# Shaping a nanobody against a phage XkdN-like protein

The target is a phage XkdN-like protein, possibly a single domain of it.

Target sequence: MQEAFYKENAKAFRERECSIAPRFQRDGKEMLWKIRAISQAENAEIWKKSGEDPKRYESMVLAASVVFPDLKGADLQDSYGVMGAENLLEKMLTAGEFASLQEAVEAVNQ

The binder is a nanobody (VHH) of 114 residues.

Starting sequence: QVQLVESGGGLVQAGGSLRLSCAASGSISGVAMEGWYRQAPGKQRELVAAILLRGLIYYADSVKGRFTLSRDNAKNTVYLQMNSLKPEDTAVYYCNVYRGEDYWGQGTQVTVSS

The predicted pose of the binder on its target:
Amino acid sequence: MQEAFYKENAKAFRERECSIAPRFQRDGKEMLWKIRAISQAENAEIWKKSGEDPKRYESMVLAASVVFPDLKGADLQDSYGVMGAENLLEKMLTAGEFASLQEAVEAVNQ
Amino acid sequence: QVQLVESGGGLVQAGGSLRLSCAASGSISGVAMEGWYRQAPGKQRELVAAILLRGLIYYADSVKGRFTLSRDNAKNTVYLQMNSLKPEDTAVYYCNVYRGEDYWGQGTQVTVSS
Repeated sequence: MQEAFYKENAKAFRERECSIAPRFQRDGKEMLWKIRAISQAENAEIWKKSGEDPKRYESMVLAASVVFPDLKGADLQDSYGVMGAENLLEKMLTAGEFASLQEAVEAVNQ
Repeated sequence: QVQLVESGGGLVQAGGSLRLSCAASGSISGVAMEGWYRQAPGKQRELVAAILLRGLIYYADSVKGRFTLSRDNAKNTVYLQMNSLKPEDTAVYYCNVYRGEDYWGQGTQVTVSS
């Protein structure tokens, strides 16, 4: 039935809870990250806004893909002394954790 | 660690065609971008074409309609088909993969004679 393709009848984009950075814990338990797929419209818009810069594109895609923690949260950004979700990721994550996030984002978008 | 090996460059007459290949060896998973840059003598390196996340493809305006980027996932190889070549396309062409950092091939010379 064509109605199955209406937005309201479709399942939401895939989300997954992932271990990205185990050093972020509460009460001795790792806080998992929640990662979502992005649409091709979002992807194209991000590329344009990145100024066609691969480094900026990657950071913007990663930031857009994170549902939890809330990278747009002002308190979180202030705690790292940055403005913007992309800058936050670069400041808060090690190189290995950043790579783990990229792998999770790629996987959710397959 | 990723190694990129380009091939397919050479000398060609204006209006001709070449196909560049970039084979990746080593572990490549979850790339954010893979594609081709070029650098002509005395000019800045410029992005020519790229495959982005989820297969979105970008082309520089100067090559749209003449160049086609494609990927063979089984061979982990990216191809740049260059048709209707112009002397202005003369450059060293570099395969690039960006994922957290840049990985570059050694470069392959493309020379288009008038």

The site is mostly helical. It combines the target's aromatic and aliphatic I38, W47, P54, Y57 and V61 with polar residues such as its Q40, N43, E58, Q102, E106 and N109. Nothing here is measured: all structures and effects on binding are computed predictions.

Each trial alters the parent, meaning the best design so far. Target residues are always identified as such; all others belong to the nanobody.

## The loops facing the helices

Trial 1 is G30I+L53R+G100Y. In CDR1, G30 grazes target Q102 and E106. L53 in CDR2 makes backbone hydrogen bonds to target N43 and Y57, as G100 in CDR3 does to target E58. Predicted affinity is lower. I30 meets target E103, Y100 meets target A99, and R53 forms salt bridges with target E58 and E106. These gains may not repay the lost backbone bonds to target Y57 and E58, or M33's lost contact with target W47.

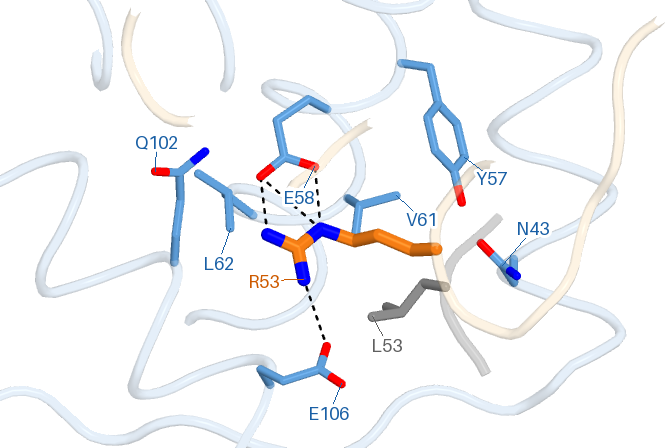
L53R near target N43, Y57, E58 and E106, with the old side chain gray, the new one orange and target residues blue. In every panel, a dashed line is a polar contact in that particular model; the description keeps to bonds found in a majority of the models.

Trial 2, L52I+L53V+G55R, stays within CDR2. L52 rests against target W47 and Y57, L53 supplies its backbone bonds, and G55 skims target Q40. The predicted effect is strongly negative. The variant cannot be placed reliably, so contacts offer no explanation.

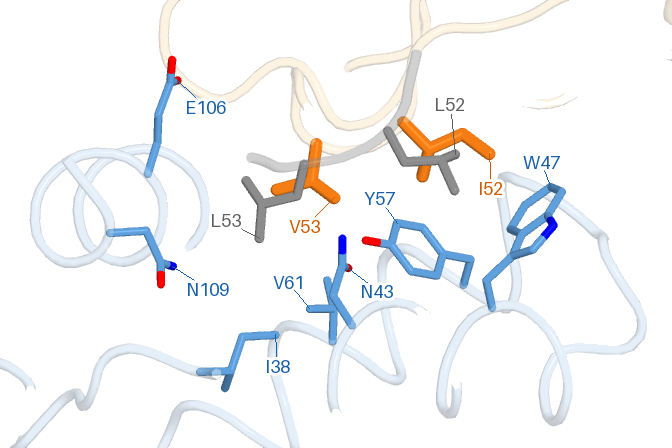
L52I+L53V with target N43, W47, Y57 and V61.

In trial 3, M33W replaces a CDR1 methionine lying against target W47 and P54. This is expected to be a much weaker binder. Its binding geometry is uncertain, but a rigid indole may be too bulky where methionine fits.

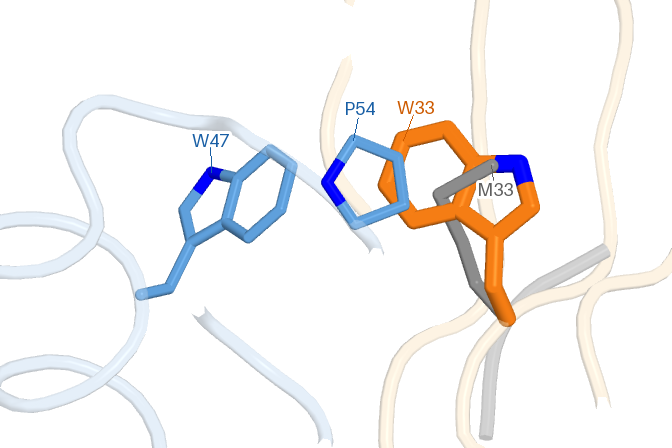
M33W beside target W47 and P54.

Trial 4 combines V31R+A32R+G55Y. A32 contacts target E58, while V31 and G55 only brush target E106 and Q40, respectively. Predicted affinity is far lower, and no dependable complex emerges. Arginine could complement the nearby acids, but these larger side chains may lack room.

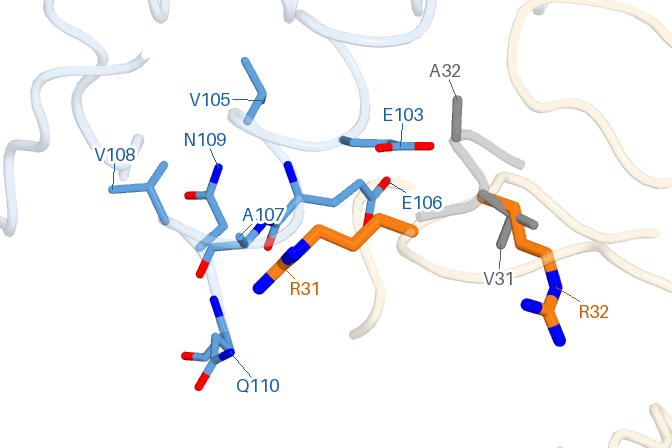
V31R+A32R laid onto the parent's pose, with target E103, V105, E106 and N109.

Trial 5, L53A+Y98G, trims the backbone-bonded L53 and removes a CDR3 ring that covers target P54, K55 and E58. A much weaker binder is expected. The new contacts are unresolved; loss of buried surface is a plausible cause.

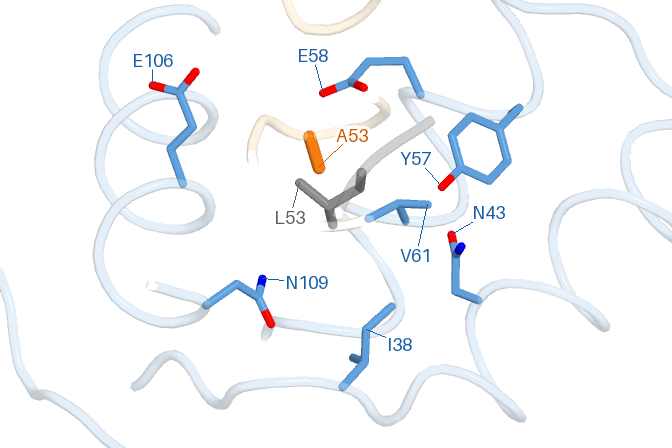
L53A among target N43, Y57, E58 and V61.

Trial 6 makes S29N, at a CDR1 serine with no persistent target contact. The predicted effect is negative. The variant's placement is uncertain, and the contacts do not explain the result.

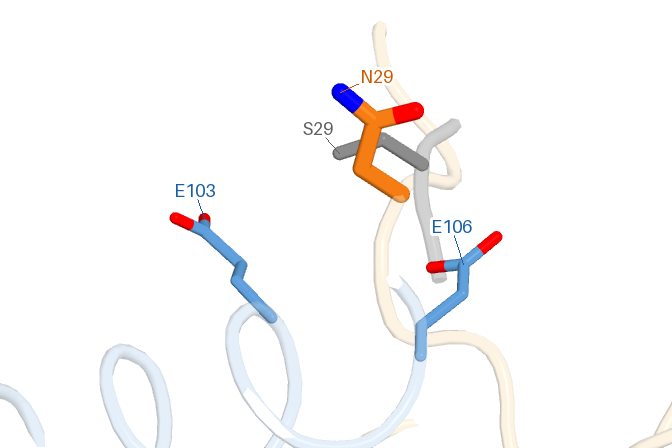
S29N with target E103 and E106.

Trial 7 is L56P+Y58D+Y98W. L56 lies against target N43 and A44, Y58 contacts target W47 and hydrogen-bonds to target E52, and Y98 covers the patch around target P54. Predicted affinity is much lower. There is no trustworthy arrangement to inspect, though proline might distort CDR2 and aspartate might repel target E52.

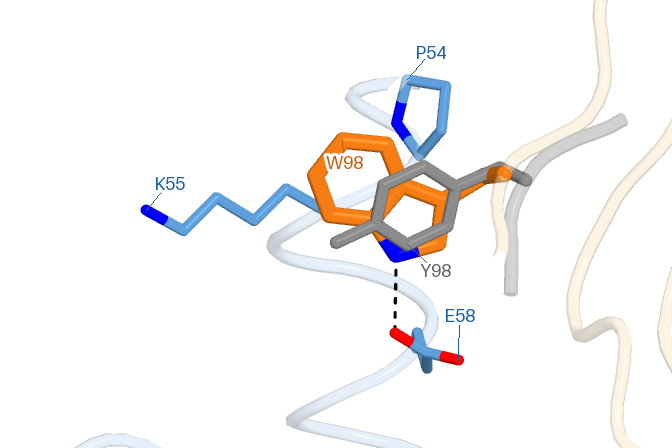
Y98W beside target P54, K55 and E58.

Trial 8 brings G30R+L52W+R99Y. G30 grazes target Q102 and E106, L52 sits against target W47 and Y57, and R99 forms a salt bridge with target E103. The predicted effect is strongly negative, with the binding mode unresolved. Crowding at position 52 or the missing charge pair could contribute. The starting design is still the parent.

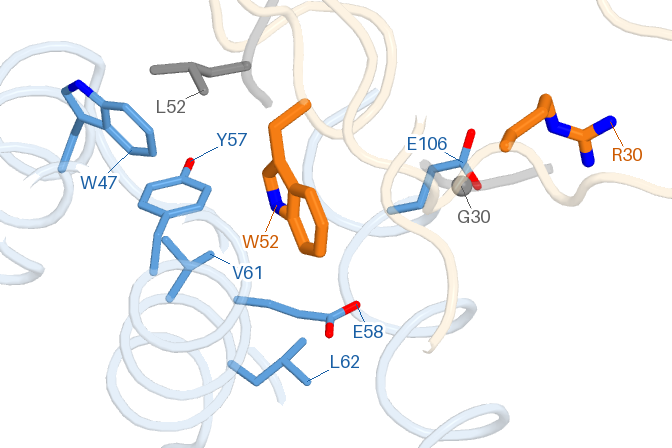
G30R+L52W with target W47, Y57, E58 and E106.

## The rim near target W47 and P54

Trial 9, Y58S, removes the CDR2 tyrosine that touches target W47 and hydrogen-bonds to target E52. Predicted affinity is higher, and the variant becomes the parent. S58 keeps contact with target W47 and adds a hydrogen bond to it, while framework L47 reaches target E52. The short hydroxyl side chain may suit the polar edge of the target's indole.

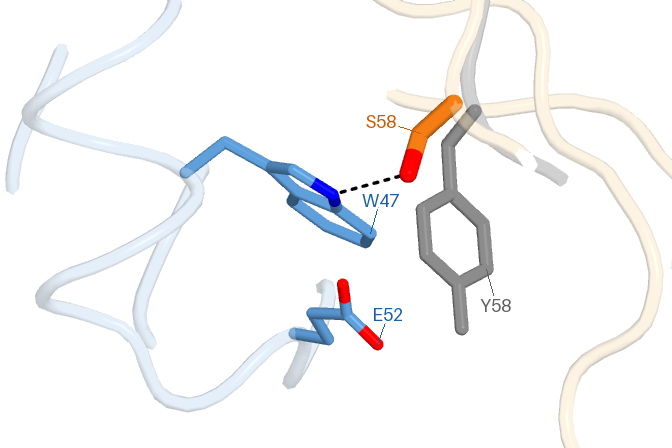
Y58S beside target W47 and E52.

Trial 10 tests Y98W alone, where tyrosine rests on target P54, K55 and E58. Predicted affinity is about the same, so Y98 stays. Tryptophan keeps those contacts and hydrogen-bonds to target E58, a bond that may merely replace one with water.

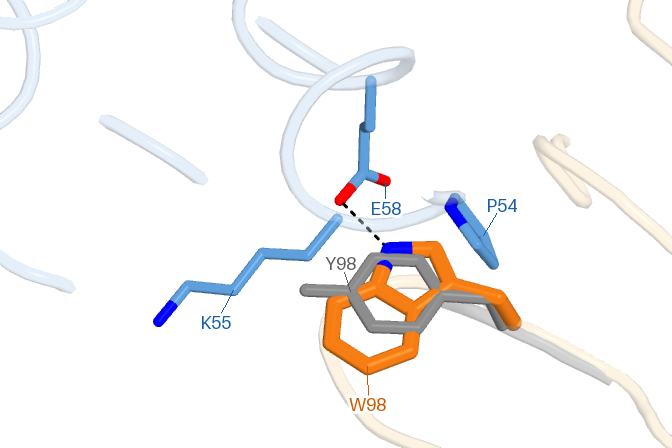
Y98W with target P54, K55 and E58.

## CDR1 and CDR2 around target Y57 and V61

Trial 11 is G30E+A32G. G30 skims target E106, and A32 nestles against target Y57 and E58. The variant is expected to be a far weaker binder. E30 remains marginally in touch with target E106, G32 holds no lasting contact, and L53 trades target Y57 and V61 for target I38. Removing the methyl group may loosen the packing, and glutamate may be repelled by the acidic surface.

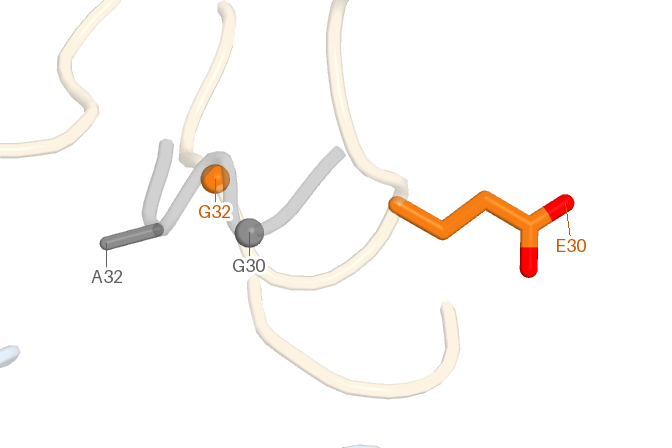
G30E+A32G with the parent laid onto the new pose and no target residue near enough to draw.

In trial 12, M33L+R54F, the methionine touches target P54, while the arginine lies along target N109 and makes a backbone hydrogen bond to target Q40. Predicted affinity is much higher, and both substitutions carry forward. L33 contacts target W47 as well as target P54. F54 preserves the arginine's interactions and adds target I38 and V61, although L47 leaves target E52. Better burial of nonpolar surface is the likely reason, but neither substitution can be credited alone.

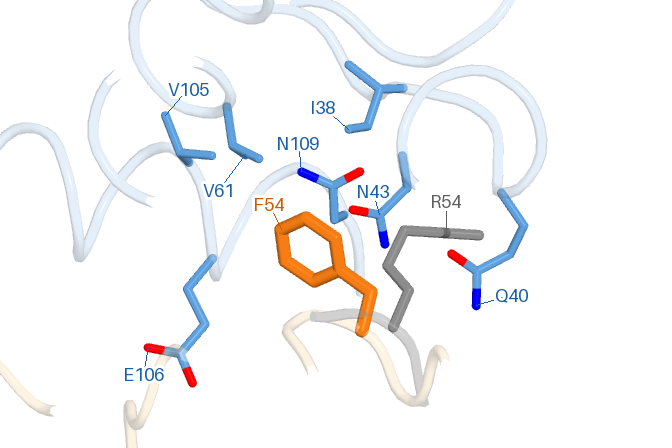
R54F among target I38, Q40, V61 and N109.

## The edges of the interface

Trial 13, S58Y, restores tyrosine where serine hydrogen-bonds to target W47. The predicted effect is roughly neutral, and S58 stays. Tyrosine again touches target W47 and bonds to target E52. Serine's earlier advantage therefore seems to depend on the surrounding residues.

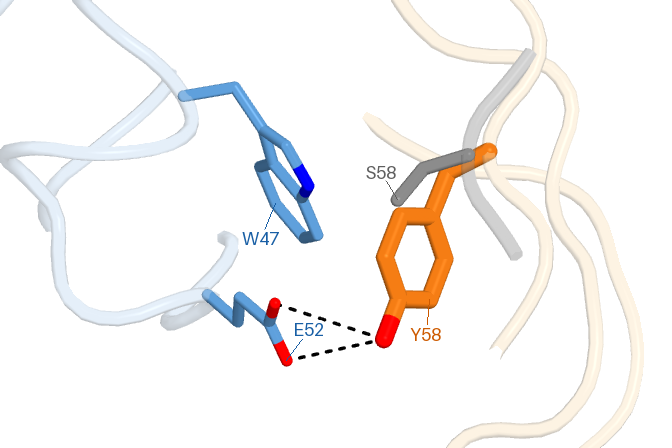
S58Y beside target W47 and E52.

Trial 14 makes G30R, at a glycine just within reach of target E106. Predicted affinity is essentially unchanged, and the parent keeps glycine. Arginine only brushes target E58, Q102, E103 and E106, suggesting that nearby opposite charges add little without a settled salt bridge.

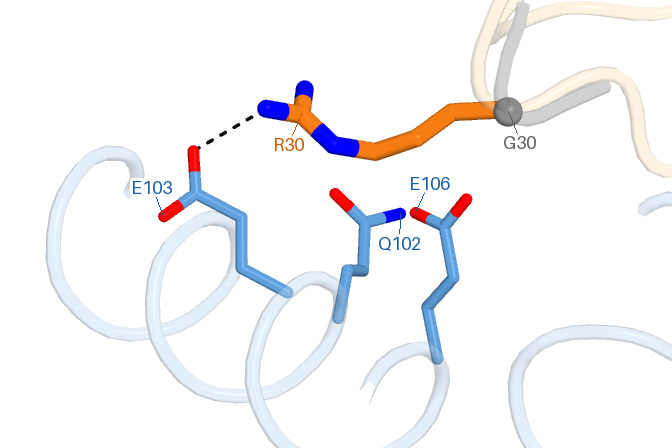
G30R near target Q102, E103 and E106.

Trial 15, Y98F, takes the hydroxyl from a ring that now contacts target P54 and K55. An equally strong binder, or nearly so, is expected, and Y98 remains. Phenylalanine holds these contacts and also meets target E58. Together with trial 10, this suggests that the choice of aromatic ring matters little here.

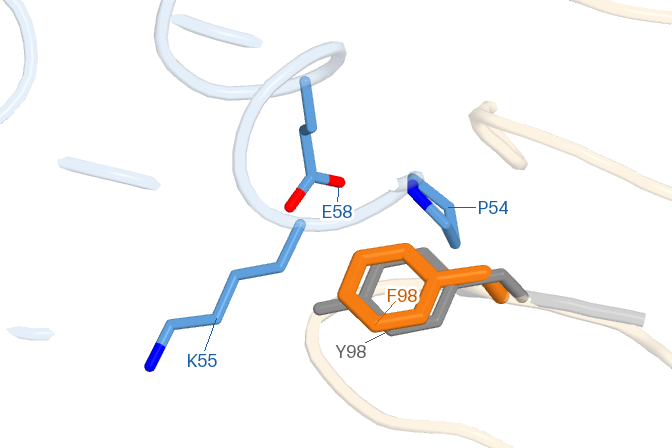
Y98F with target P54, K55 and E58.

## The central patch and its neighbours

Trial 16 is L33M+L53V+S58Y. L33 touches target W47 and P54, and S58 bonds to target W47. L53 lies against target Y57 and V61, with backbone bonds to target N43 and Y57. Predicted affinity is lower. M33 and V53 keep the same partners, Y58 bonds to target E52, and G100 regains its backbone bond to target E58, but A32 loses contact with that glutamate. A poorer fit is possible, though the contacts give no clear cause.

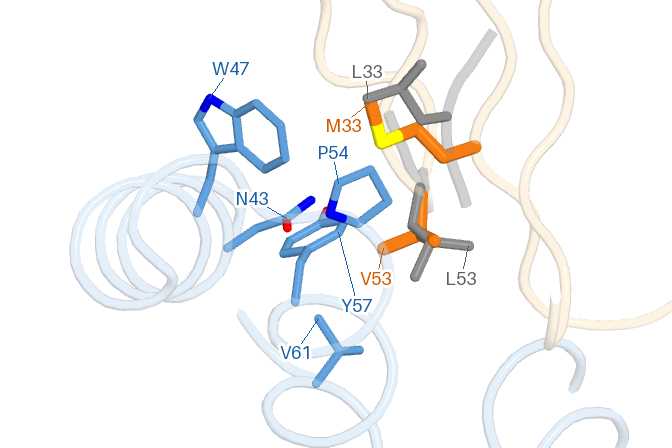
L33M+L53V with target N43, W47, P54, Y57 and V61.

Trial 17 combines A32V+L53F+G55D. A32 sits against target Y57 and E58, L53 against target Y57 and V61, and G55 grazes target Q40. The predicted effect is positive, making this the parent. F53 retains the backbone bonds and extends its packing to target E58 and Q102, while V32 and D55 keep their predecessors' partners. G30 gains a backbone hydrogen bond to target Q102, and F54 reaches target E106. Fuller packing across the helices probably helps, although the contributions are not separated.

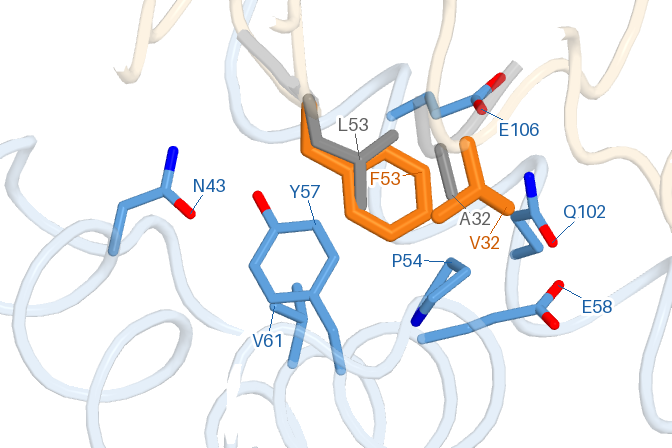
A32V+L53F among target N43, Y57, E58, V61 and Q102.

Trial 18, V32L, lengthens the side chain facing target Y57 and E58. This is expected to be a weaker binder, so V32 stays. Leucine retains only target E58; G30 loses its bond to target Q102, and F54 its contact with target E106. The extra length may nudge both loops out of place.

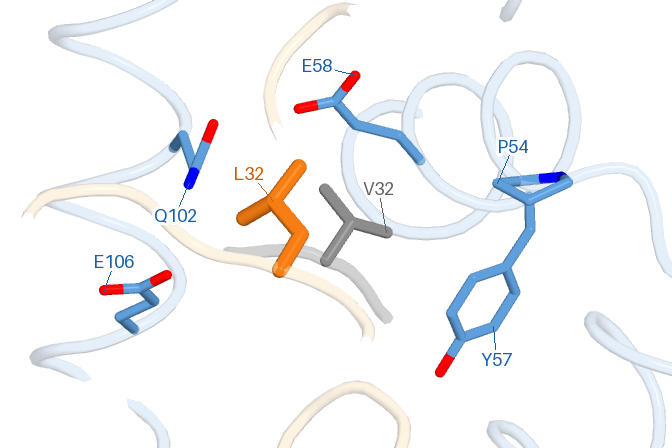
V32L with target Y57, E58, Q102 and E106.

Trial 19 is F54H+L56T. F54 contacts target I38, V61, E106 and N109, with a backbone bond to target Q40, and L56 covers target N43 and A44. Predicted affinity is far lower. The nanobody shifts: H54 touches target I38 and hydrogen-bonds to target Q40 and N109, and T56 bonds to target Q40. L47 and F53 find additional partners, but G30, V32 and L33 lose target Q102, Y57 and W47, respectively. The new polar bonds apparently cannot replace the nonpolar packing.

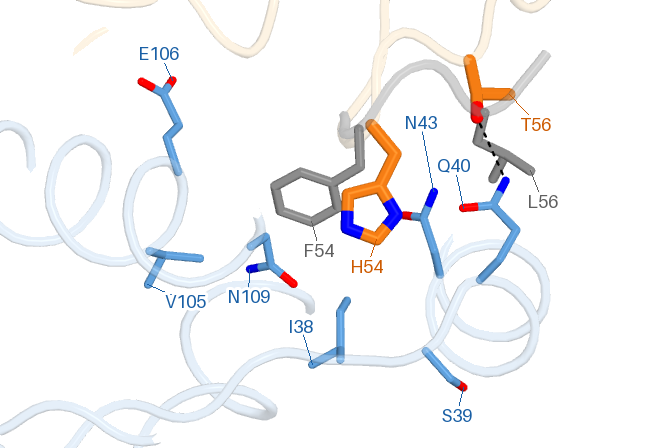
F54H+L56T with target I38, Q40, N43 and N109.

## The interface as a whole

The best design comes from trial 17 and carries A32V+M33L+L53F+R54F+G55D+Y58S. Its predicted affinity is much higher than the starting design's, and its interface is modelled with confidence.

Final sequence: QVQLVESGGGLVQAGGSLRLSCAASGSISGVVLEGWYRQAPGKQRELVAAILFFDLISYADSVKGRFTLSRDNAKNTVYLQMNSLKPEDTAVYYCNVYRGEDYWGQGTQVTVSS

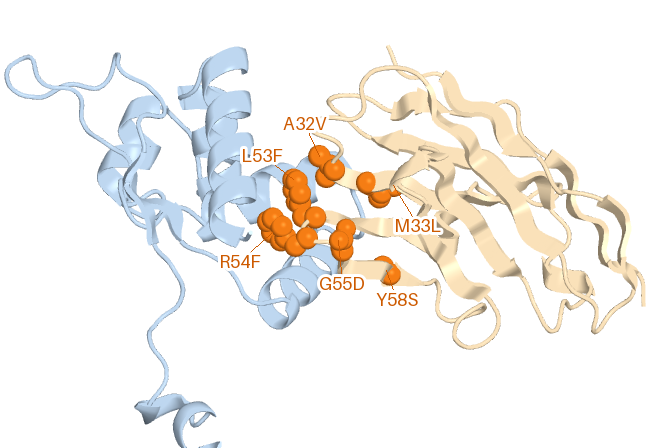
The final complex, with the target pale blue, the binder pale orange and side chains that differ from the start as orange spheres.

The predictions favor a hydrophobic CDR2 anchored by backbone hydrogen bonds to target Q40, N43 and Y57. F53 and F54 cover the patch around target V61, flanked by L52 on target W47 and Y57 and by L56 on target N43 and A44. In CDR1 they favor modest aliphatic side chains: valine rather than leucine at 32, and leucine at 33, where tryptophan is strongly disfavored. The edges are more permissive, accepting serine or tyrosine at 58 and tyrosine, phenylalanine or tryptophan at 98.

Combined substitutions give less certain warnings, against glycine or arginine at 32, extra bulk at 52, small or charged residues at 53, and polar residues at 54 and 56. No trial that adds arginine raises predicted affinity, despite the target's glutamates. Overall, the predictions favor closely fitted nonpolar side chains that leave CDR2's backbone bonds intact.